Researcher: The target is a DNA/RNA non-specific endonuclease from Microbacteriaceae.

Target sequence: MPREQLDQLPIVRDGSHFDANGDLTPNTWYQTGEHEYIYHTDANGHIDRFIADDVQLKTHDGRLPHDGNTPGKLPGDHAGHLIADGLGGSPFRDNLVSMLSTHNLSSFRKLEIAWERALLSDPPGRVSVEARIINDPTGRPQRFEIRSVINGRRVDLDLNQ

Starting minibinder: GIKDAFVRVATEIVGVPEEDIEALYEKMKRQPFIHDDDEVEDLEEFIESVRDVYEIFLLRRAQ

Structure prediction before any mutation:
């Protein structure tokens, strides 16, 4: 999404993207995590977009709780981060989705490592990411479409589950 | 489980020094890679994940 369109979005920044039950509000643009990355929820309150215009490394150490109760989770799924803790991702359900363990441990890992490697270069590289998530009726992702740019080069990942 | 597999892979295959084992395992858990109750389904992919995370661990220490 072009930066000018991002600047015009009605983005929730104060945590009110969680409702009183701890569920995500539907049809909502919000920011969360250390670097305030941008997310969107579909009509059912499930994450369907993620946007990080400028991916950054985590700046503080500390143990973060990991909420494993993601929508539509099947036995054996992981509560996978849309963006990793090492990149400042939230440990709460506003950054977590139900993910096949093999996707979590292989495909997502490899791409996130490529991002981190670029950011740890001398001089530091630049990374931007946009993701689309197509959810089933329970809120479990059926498809991920990840589009990243690493130092001006596109690195894409499409996953089905 | 996965912690036992991690310790063996890190020490015996990747060559991670003993003093770094616990810190590296905590980094593995804080990325969306593993939880203590997970099983290793593909040993070769697991070995590569430990190598990659150890590379990042070393790069971050050098900063």
């Amino acid at each position: 999404m072009p930066r000018e369109q991002l600047d015009q979005l009605p983005i929730v920044r104060d945590g009110s993207h969680f409702d009183a039950n701890g569920d995500l509000t539907p049809n909502t643009w919000y920011q969360t995590g250390e670097h305030e990355y941008i997310y969107h929820t579909d009509a059912n309150g499930h994450i369907d977009r993620f946007i990080a215009d400028d991916v950054q490394l985590k700046t503080h150490d500390g143990r973060l709780p990991h909420d494993g109760n993601t929508p539509g989770k099947l036995p054996g799924d992981h509560a996978g981060h849309l963006i990793a803790d090492g990149l400042g991702g939230s440990p709460f359900r506003d950054n977590l989705v139900s993910m096949l363990s093999t996707h979590n441990l292989s495909s997502f890992r490899k791409l996130e490592i490529a991002w981190e490697r670029a950011l740890l270069s001398d001089p530091p590289g630049r990374v931007s990411v946009e993701a689309r998530i197509i959810n089933d009726p329970t809120g479990r992702p059926q498809r991920f479409e990840i589009r990243s740019v690493i130092n001006g080069r596109r690195v894409d990942l499409d996953l089905n589950q | 489980g996965i912690k036992d597999a991690f310790v063996r892979v890190a020490t015996e295959i990747v060559g991670v020094p003993e003093e770094d084992i616990e810190a590296l395992y905590e980094k593995m858990k804080r990325q969306p890679f593993i939880h203590d109750d997970d099983e290793v389904e593909d040993l070769e992919e697991f070995i590569e994940s430990v190598r990659d995370v150890y590379e990042i661990f070393l790069l971050r220490r050098a900063q």

Every structure and binding outcome here comes from computation rather than experiment.

What does F33Y/H35E do? In a binder loop, Phe33 only grazes the target's His78 and Asn104, and His35 grazes its His66.

Modeller: It is predicted to be neutral, so the starting design remains the running best. Tyr33 rests against the target's His66, while Glu35 finds no lasting partner.

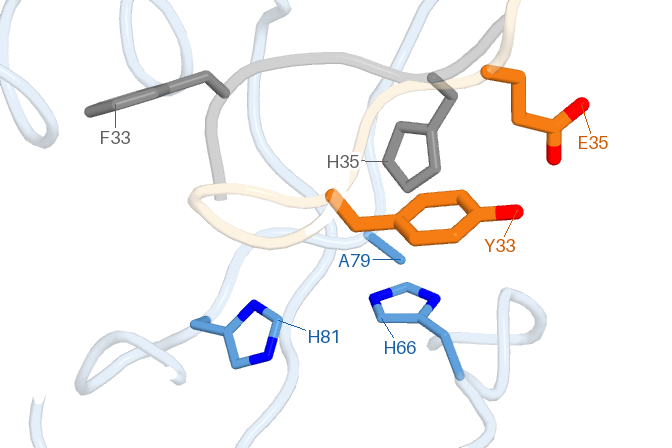
F33Y/H35E near the target's His66, Ala79 and His81, with old side chains gray, new ones orange and target residues blue. Dashes in these pictures mark polar contacts in a single prediction; only those that persist from model to model count as bonds in the text.

Researcher: And R30K/I56L? Binder Arg30, in helix 2, salt-bridges the target's Asp85 and hydrogen-bonds to its Gly62 backbone. Binder Ile56, in helix 3, lies against the target's Ile113, Glu116 and Leu120.

Modeller: Predicted affinity is far lower, with no reliable placement of the binder. Both swaps are conservative, so side-chain shape may matter, but either could be responsible.

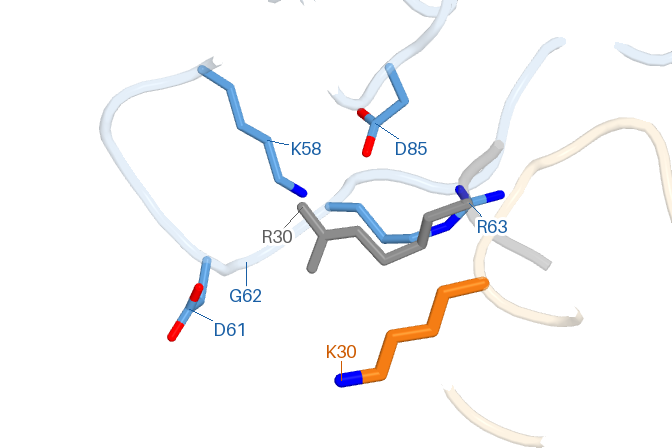
R30K with the target's Lys58, Gly62 and Asp85.

Researcher: What about E41L/I56V? The binder's loop residue Glu41 brushes the target's Ser101, and Ile56 has the contacts just described.

Modeller: The predicted effect is strongly negative, and the docking is again uncertain. Valine may be too small to cover the target's Ile113 and Leu120, though Leu41 could contribute.

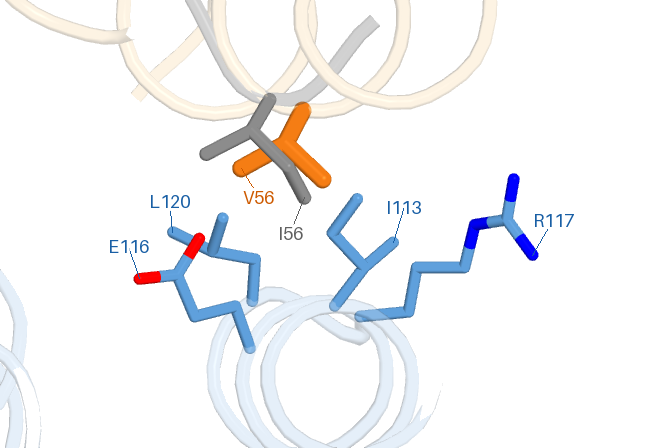
I56V with the target's Ile113, Glu116 and Leu120.

Researcher: D52E/L59F changes the binder's helix 3, where Asp52 touches the target's Ile113 and Leu59 its Leu120.

Modeller: That is predicted to be highly deleterious, leaving no trustworthy complex. Both replacements are larger and might crowd the target's helix.

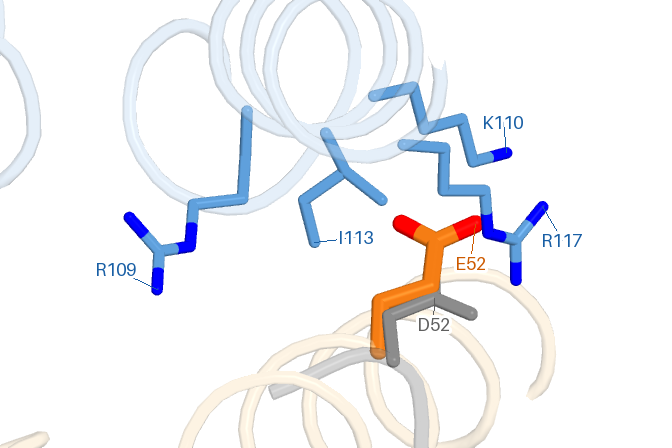
D52E with the target's Arg109, Ile113 and Arg117.

Researcher: How does P32L/F33N fare? Binder Pro32, ending helix 2, skims the target's His81 and Asn104, while Phe33 skims its His78 and Asn104.

Modeller: Predicted affinity is higher, and this becomes the running best. Leu32 nestles against the target's Leu105 and Arg109, and its backbone hydrogen-bonds to Asn104. Asn33 hydrogen-bonds to the target's His66 and Ala79 backbone. Together they seem to turn a loose stretch into an anchor, with leucine supplying nonpolar surface and asparagine matching polar groups.

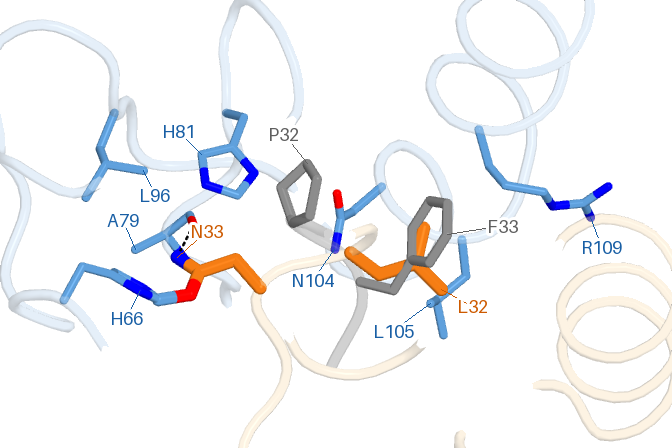
P32L/F33N with the target's His66, Ala79, Asn104, Leu105 and Arg109.

Researcher: On that background, R30S/S49A? Binder Arg30 pairs with the target's Asp85 but sits near its positive Lys58. Ser49, in binder helix 3, hydrogen-bonds to the target's Arg109 and Leu105 backbone.

Modeller: The predicted effect is positive, so both swaps join the running best. Ser30 hydrogen-bonds to the target's Asp85, and Ala49 still touches its Arg109. Relief of charge repulsion or alanine's preference for helices may help, but I cannot separate them.

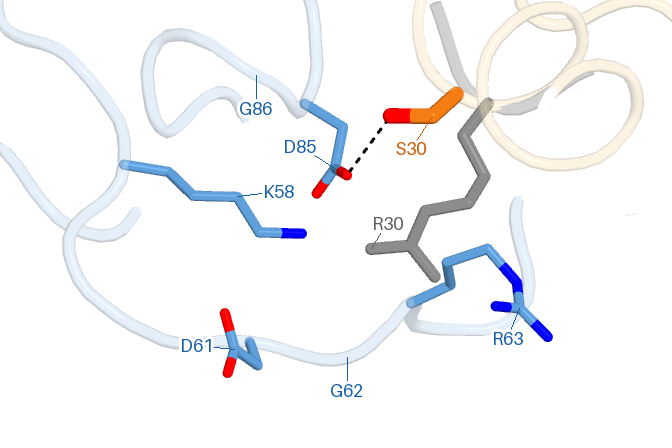
R30S with the target's Lys58 and Asp85.

Researcher: What of E26W/I56K? Glu26, in binder helix 2, hardly reaches the target's Arg63. Binder Ile56 contacts the target's Ile113, Glu116, Arg117 and Leu120.

Modeller: Predicted affinity drops steeply, and no dependable binding mode emerges. Lysine would put a charge against a partly nonpolar patch. Leucine, valine and lysine at 56 have all fared badly, suggesting isoleucine fits specifically, though each came with another swap.

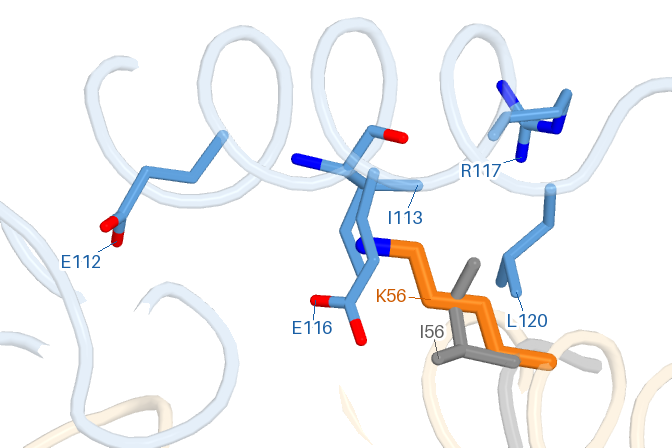
I56K laid onto the earlier design's pose, with the target's Ile113, Glu116, Arg117 and Leu120.

Researcher: And E48N/L59Y? In binder helix 3, Glu48 salt-bridges the target's Arg109, and Leu59 leans on its Leu120.

Modeller: The pair is predicted to be deleterious. Asn48 scarcely reaches the target's Arg109, while Tyr59 keeps the Leu120 contact. Binder Gln31 and Arg60 also lose hydrogen bonds, to the target's Glu116 and Gly86 respectively. The missing salt bridge is one plausible cause.

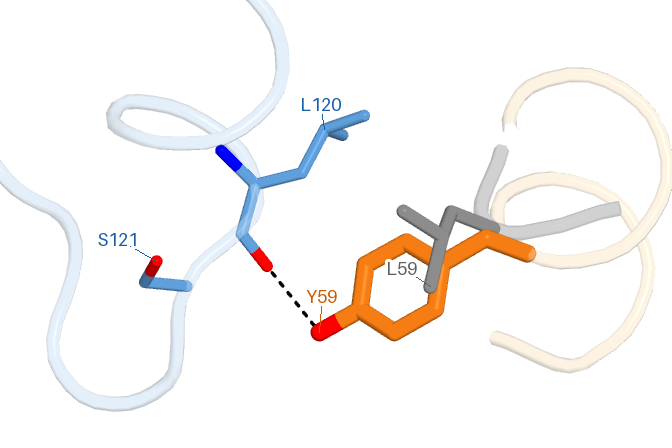
L59Y with the target's Leu120 and Ser121.

Researcher: What happens with E41K/V53Y? Binder Glu41 now hydrogen-bonds to the target's Ser101, and Val53, in binder helix 3, just brushes its Ile113.

Modeller: Predicted affinity is much higher, making this the running best. Tyr53 lies against the target's Arg109 and Ile113, while Lys41 only skims its Gly76, Ser101 and Thr102. Binder Gln31 gains hydrogen bonds to the target's His81 and Gly86. The ring plausibly fills space that valine left open, though neither swap is tested alone.

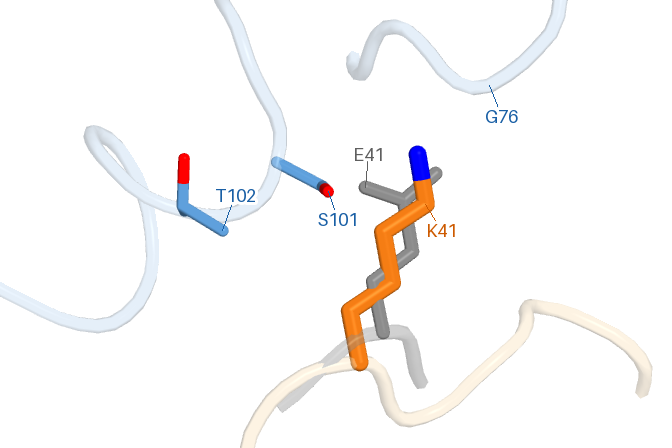
E41K with the target's Gly76, Ser101 and Thr102.

Researcher: From there, L32I/E55W? Binder Leu32 sits against the target's Asn104, Leu105 and Arg109. Glu55, in binder helix 3, salt-bridges its Arg117.

Modeller: The predicted effect is sharply negative, and the binder's position becomes unreliable. Tryptophan gives up the charge pair, and isoleucine's branching near the backbone may not suit leucine's niche.

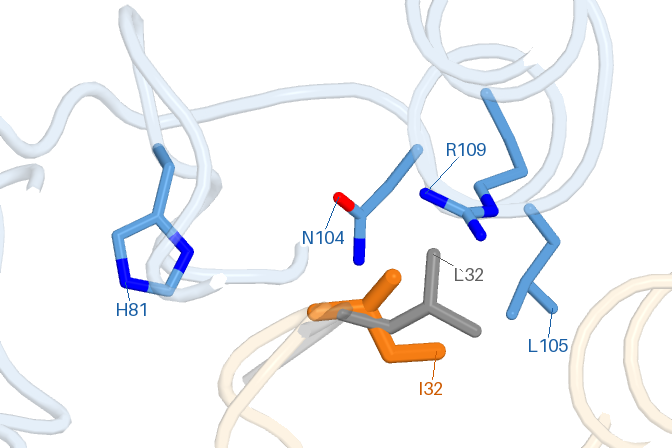
L32I with the target's Asn104, Leu105 and Arg109.

Researcher: E45R/D52P alters acids in binder helix 3. Glu45 hydrogen-bonds to the target's Ser106 and salt-bridges Arg109 and Lys110, while Asp52 pairs with its Arg109 and Arg117.

Modeller: This is predicted to be severely deleterious, with no credible docked structure. Arginine would face positive charges, and proline probably disrupts the helix as well as removing an acid.

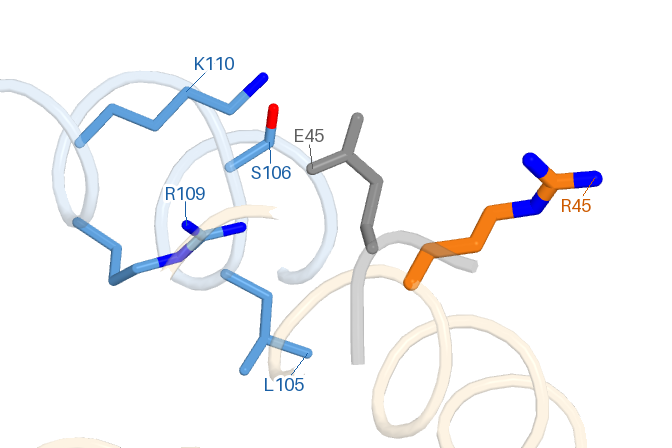
E45R laid onto the earlier design's pose, with the target's Ser106, Arg109 and Lys110.

Researcher: How about S30R/Q31E? Binder Ser30 hydrogen-bonds to the target's Asp85, and Gln31 to its His81, Gly86 and Glu116.

Modeller: Predicted affinity is essentially unchanged, and the running best stands. Arg30 regains its salt bridge to the target's Asp85. Glu31 keeps the bonds to the target's His81 and Gly86 but sits near the like charges of Asp85 and Glu116. Gains and losses may cancel.

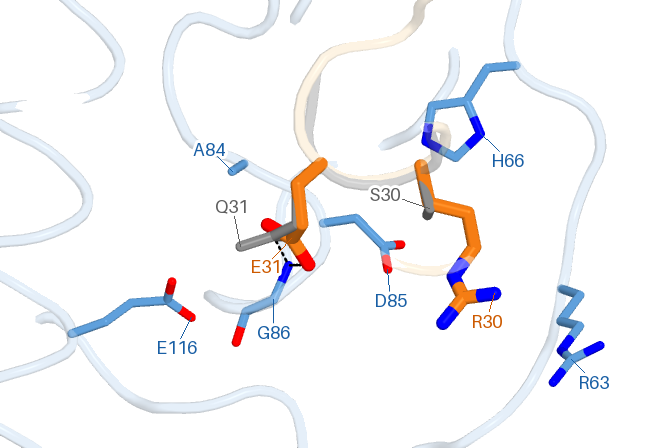
S30R/Q31E with the target's Arg63, Asp85, Gly86 and Glu116.

Researcher: And N33D/L59I? Binder Asn33 touches the target's His66 and hydrogen-bonds to its Asp67 and Ala79 backbones. Binder Leu59 meets the target's Leu120.

Modeller: Here predicted affinity is far lower. Asp33 trades those contacts for a hydrogen bond to the target's His81. Ile59 still meets Leu120, but binder Ile56 slips off the target's Ile113. Unlike asparagine's amide, aspartate cannot donate a hydrogen bond, which may matter against this loop.

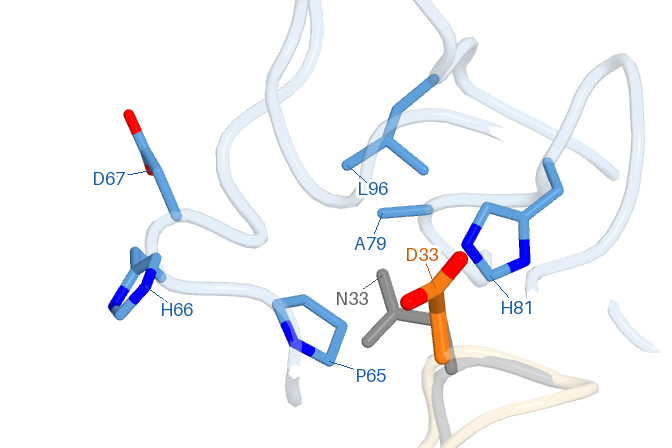
N33D with the target's His66, Asp67, Ala79 and His81.

Researcher: What about N33D/E48K? Binder Asn33 holds that same target loop, and Glu48 salt-bridges the target's Arg109 and Lys110.

Modeller: The predicted effect is heavily negative. Asp33 keeps the target's His66 and Ala79 and pairs with its Lys73, but again loses Asp67. Lys48 hardly contacts the target's Arg109, so charge reversal probably adds to the cost.

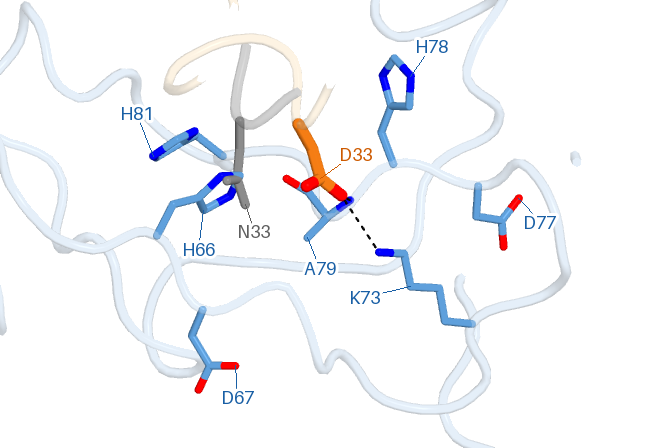
N33D with the target's His66, Asp67, Lys73 and Ala79.

Researcher: And K29R/E48W? Lys29, in binder helix 2, has no stable partner, while Glu48 has those salt bridges.

Modeller: It is predicted to be strongly deleterious. Arg29 approaches the target's like-charged Arg63, and Trp48 only grazes its Arg109. Each replacement at 48 has lost the charge pairing in a design with lower predicted affinity, suggesting the acid matters.

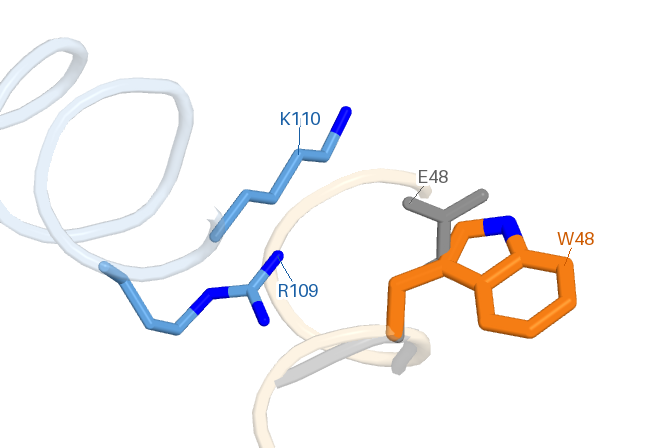
E48W with the target's Arg109 and Lys110.

Researcher: What does E45D/R60K do? Binder Glu45 engages the target's Ser106, Arg109 and Lys110. Arg60, in binder helix 3, bonds to the target's Gly86 backbone, pairs with Glu116 and touches Leu120.

Modeller: The predicted effect is neutral, so neither swap is kept. Asp45 loses its salt bridges but still touches the target's Ser106, and Lys60 retains its Glu116 and Leu120 contacts. Preserving both charges may be enough.

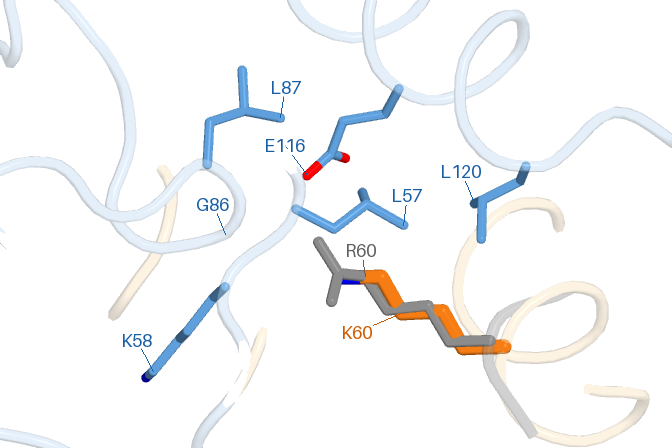
R60K with the target's Gly86, Glu116 and Leu120.

Researcher: And S30R/R60N? Binder Ser30 bonds to the target's Asp85, and Arg60 reaches its Gly86, Glu116 and Leu120.

Modeller: Predicted affinity stays about level, leaving the running best in place. Arg30 salt-bridges the target's Asp85, while Asn60 keeps only the Leu120 contact. Either the charge at 60 is dispensable or Arg30 compensates.

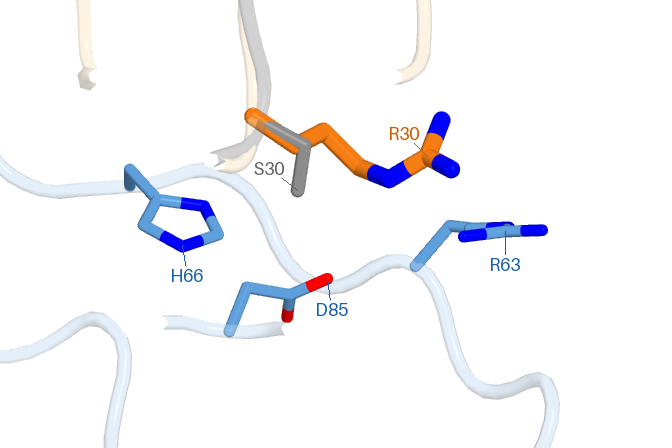
S30R with the target's Arg63, His66 and Asp85.

Researcher: What about E26Q/L59F? Binder Glu26 brushes the target's Arg63, and Leu59 rests on its Leu120.

Modeller: Predicted affinity falls a long way. Gln26 has no steady partner, and Phe59 nearly loses the target's Leu120. Leucine may simply fit best, but these small contact changes do not fully explain the drop.

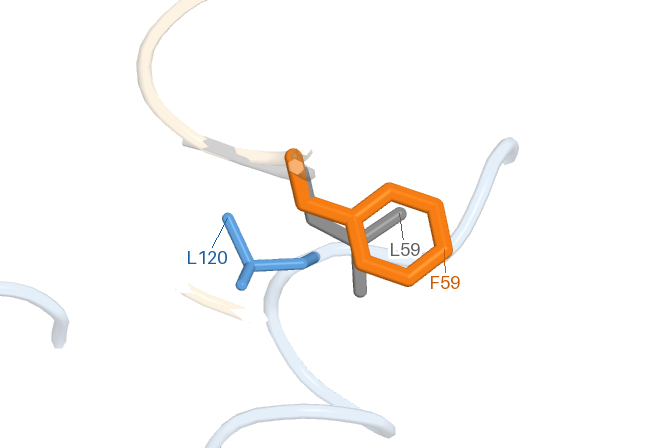
L59F with the target's Leu120.

Researcher: Which design is best overall?

Modeller: The one combining P32L/F33N, R30S/S49A and E41K/V53Y. Its predicted affinity is far higher than the start's, and its interface is confidently modelled.

Final sequence: GIKDAFVRVATEIVGVPEEDIEALYEKMKSQLNIHDDDEVKDLEEFIEAVRDYYEIFLLRRAQ

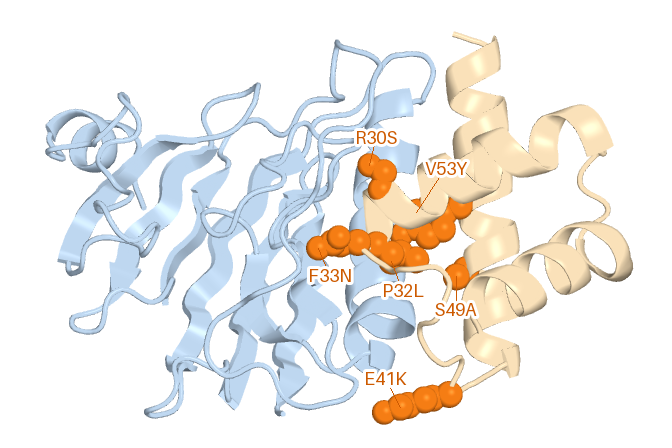
The final complex, with the target pale blue, the binder pale orange and side chains that differ from the start as orange spheres.

Researcher: What does this target want from a binder?

Modeller: The predictions favor a helix with acids at binder positions 45, 48, 52 and 55, facing the target's Arg109, Lys110 and Arg117. Beside them, binder Tyr53, Ile56 and Leu59 cover the target's Ile113 and Leu120, with small Ala49 against its Arg109. A second anchor uses binder Leu32 against the target's Leu105, and the neutral amide of Asn33 against its Asp67 and Ala79 backbones. Binder positions 30, 31 and 60 accept several polar side chains.

Because the swaps come in pairs, each position's role is an inference. Still, the predictions argue against removing or reversing the helix's negative charges, introducing proline there, putting aspartate at 33, or reshaping the side chains at 32, 56 and 59, even conservatively.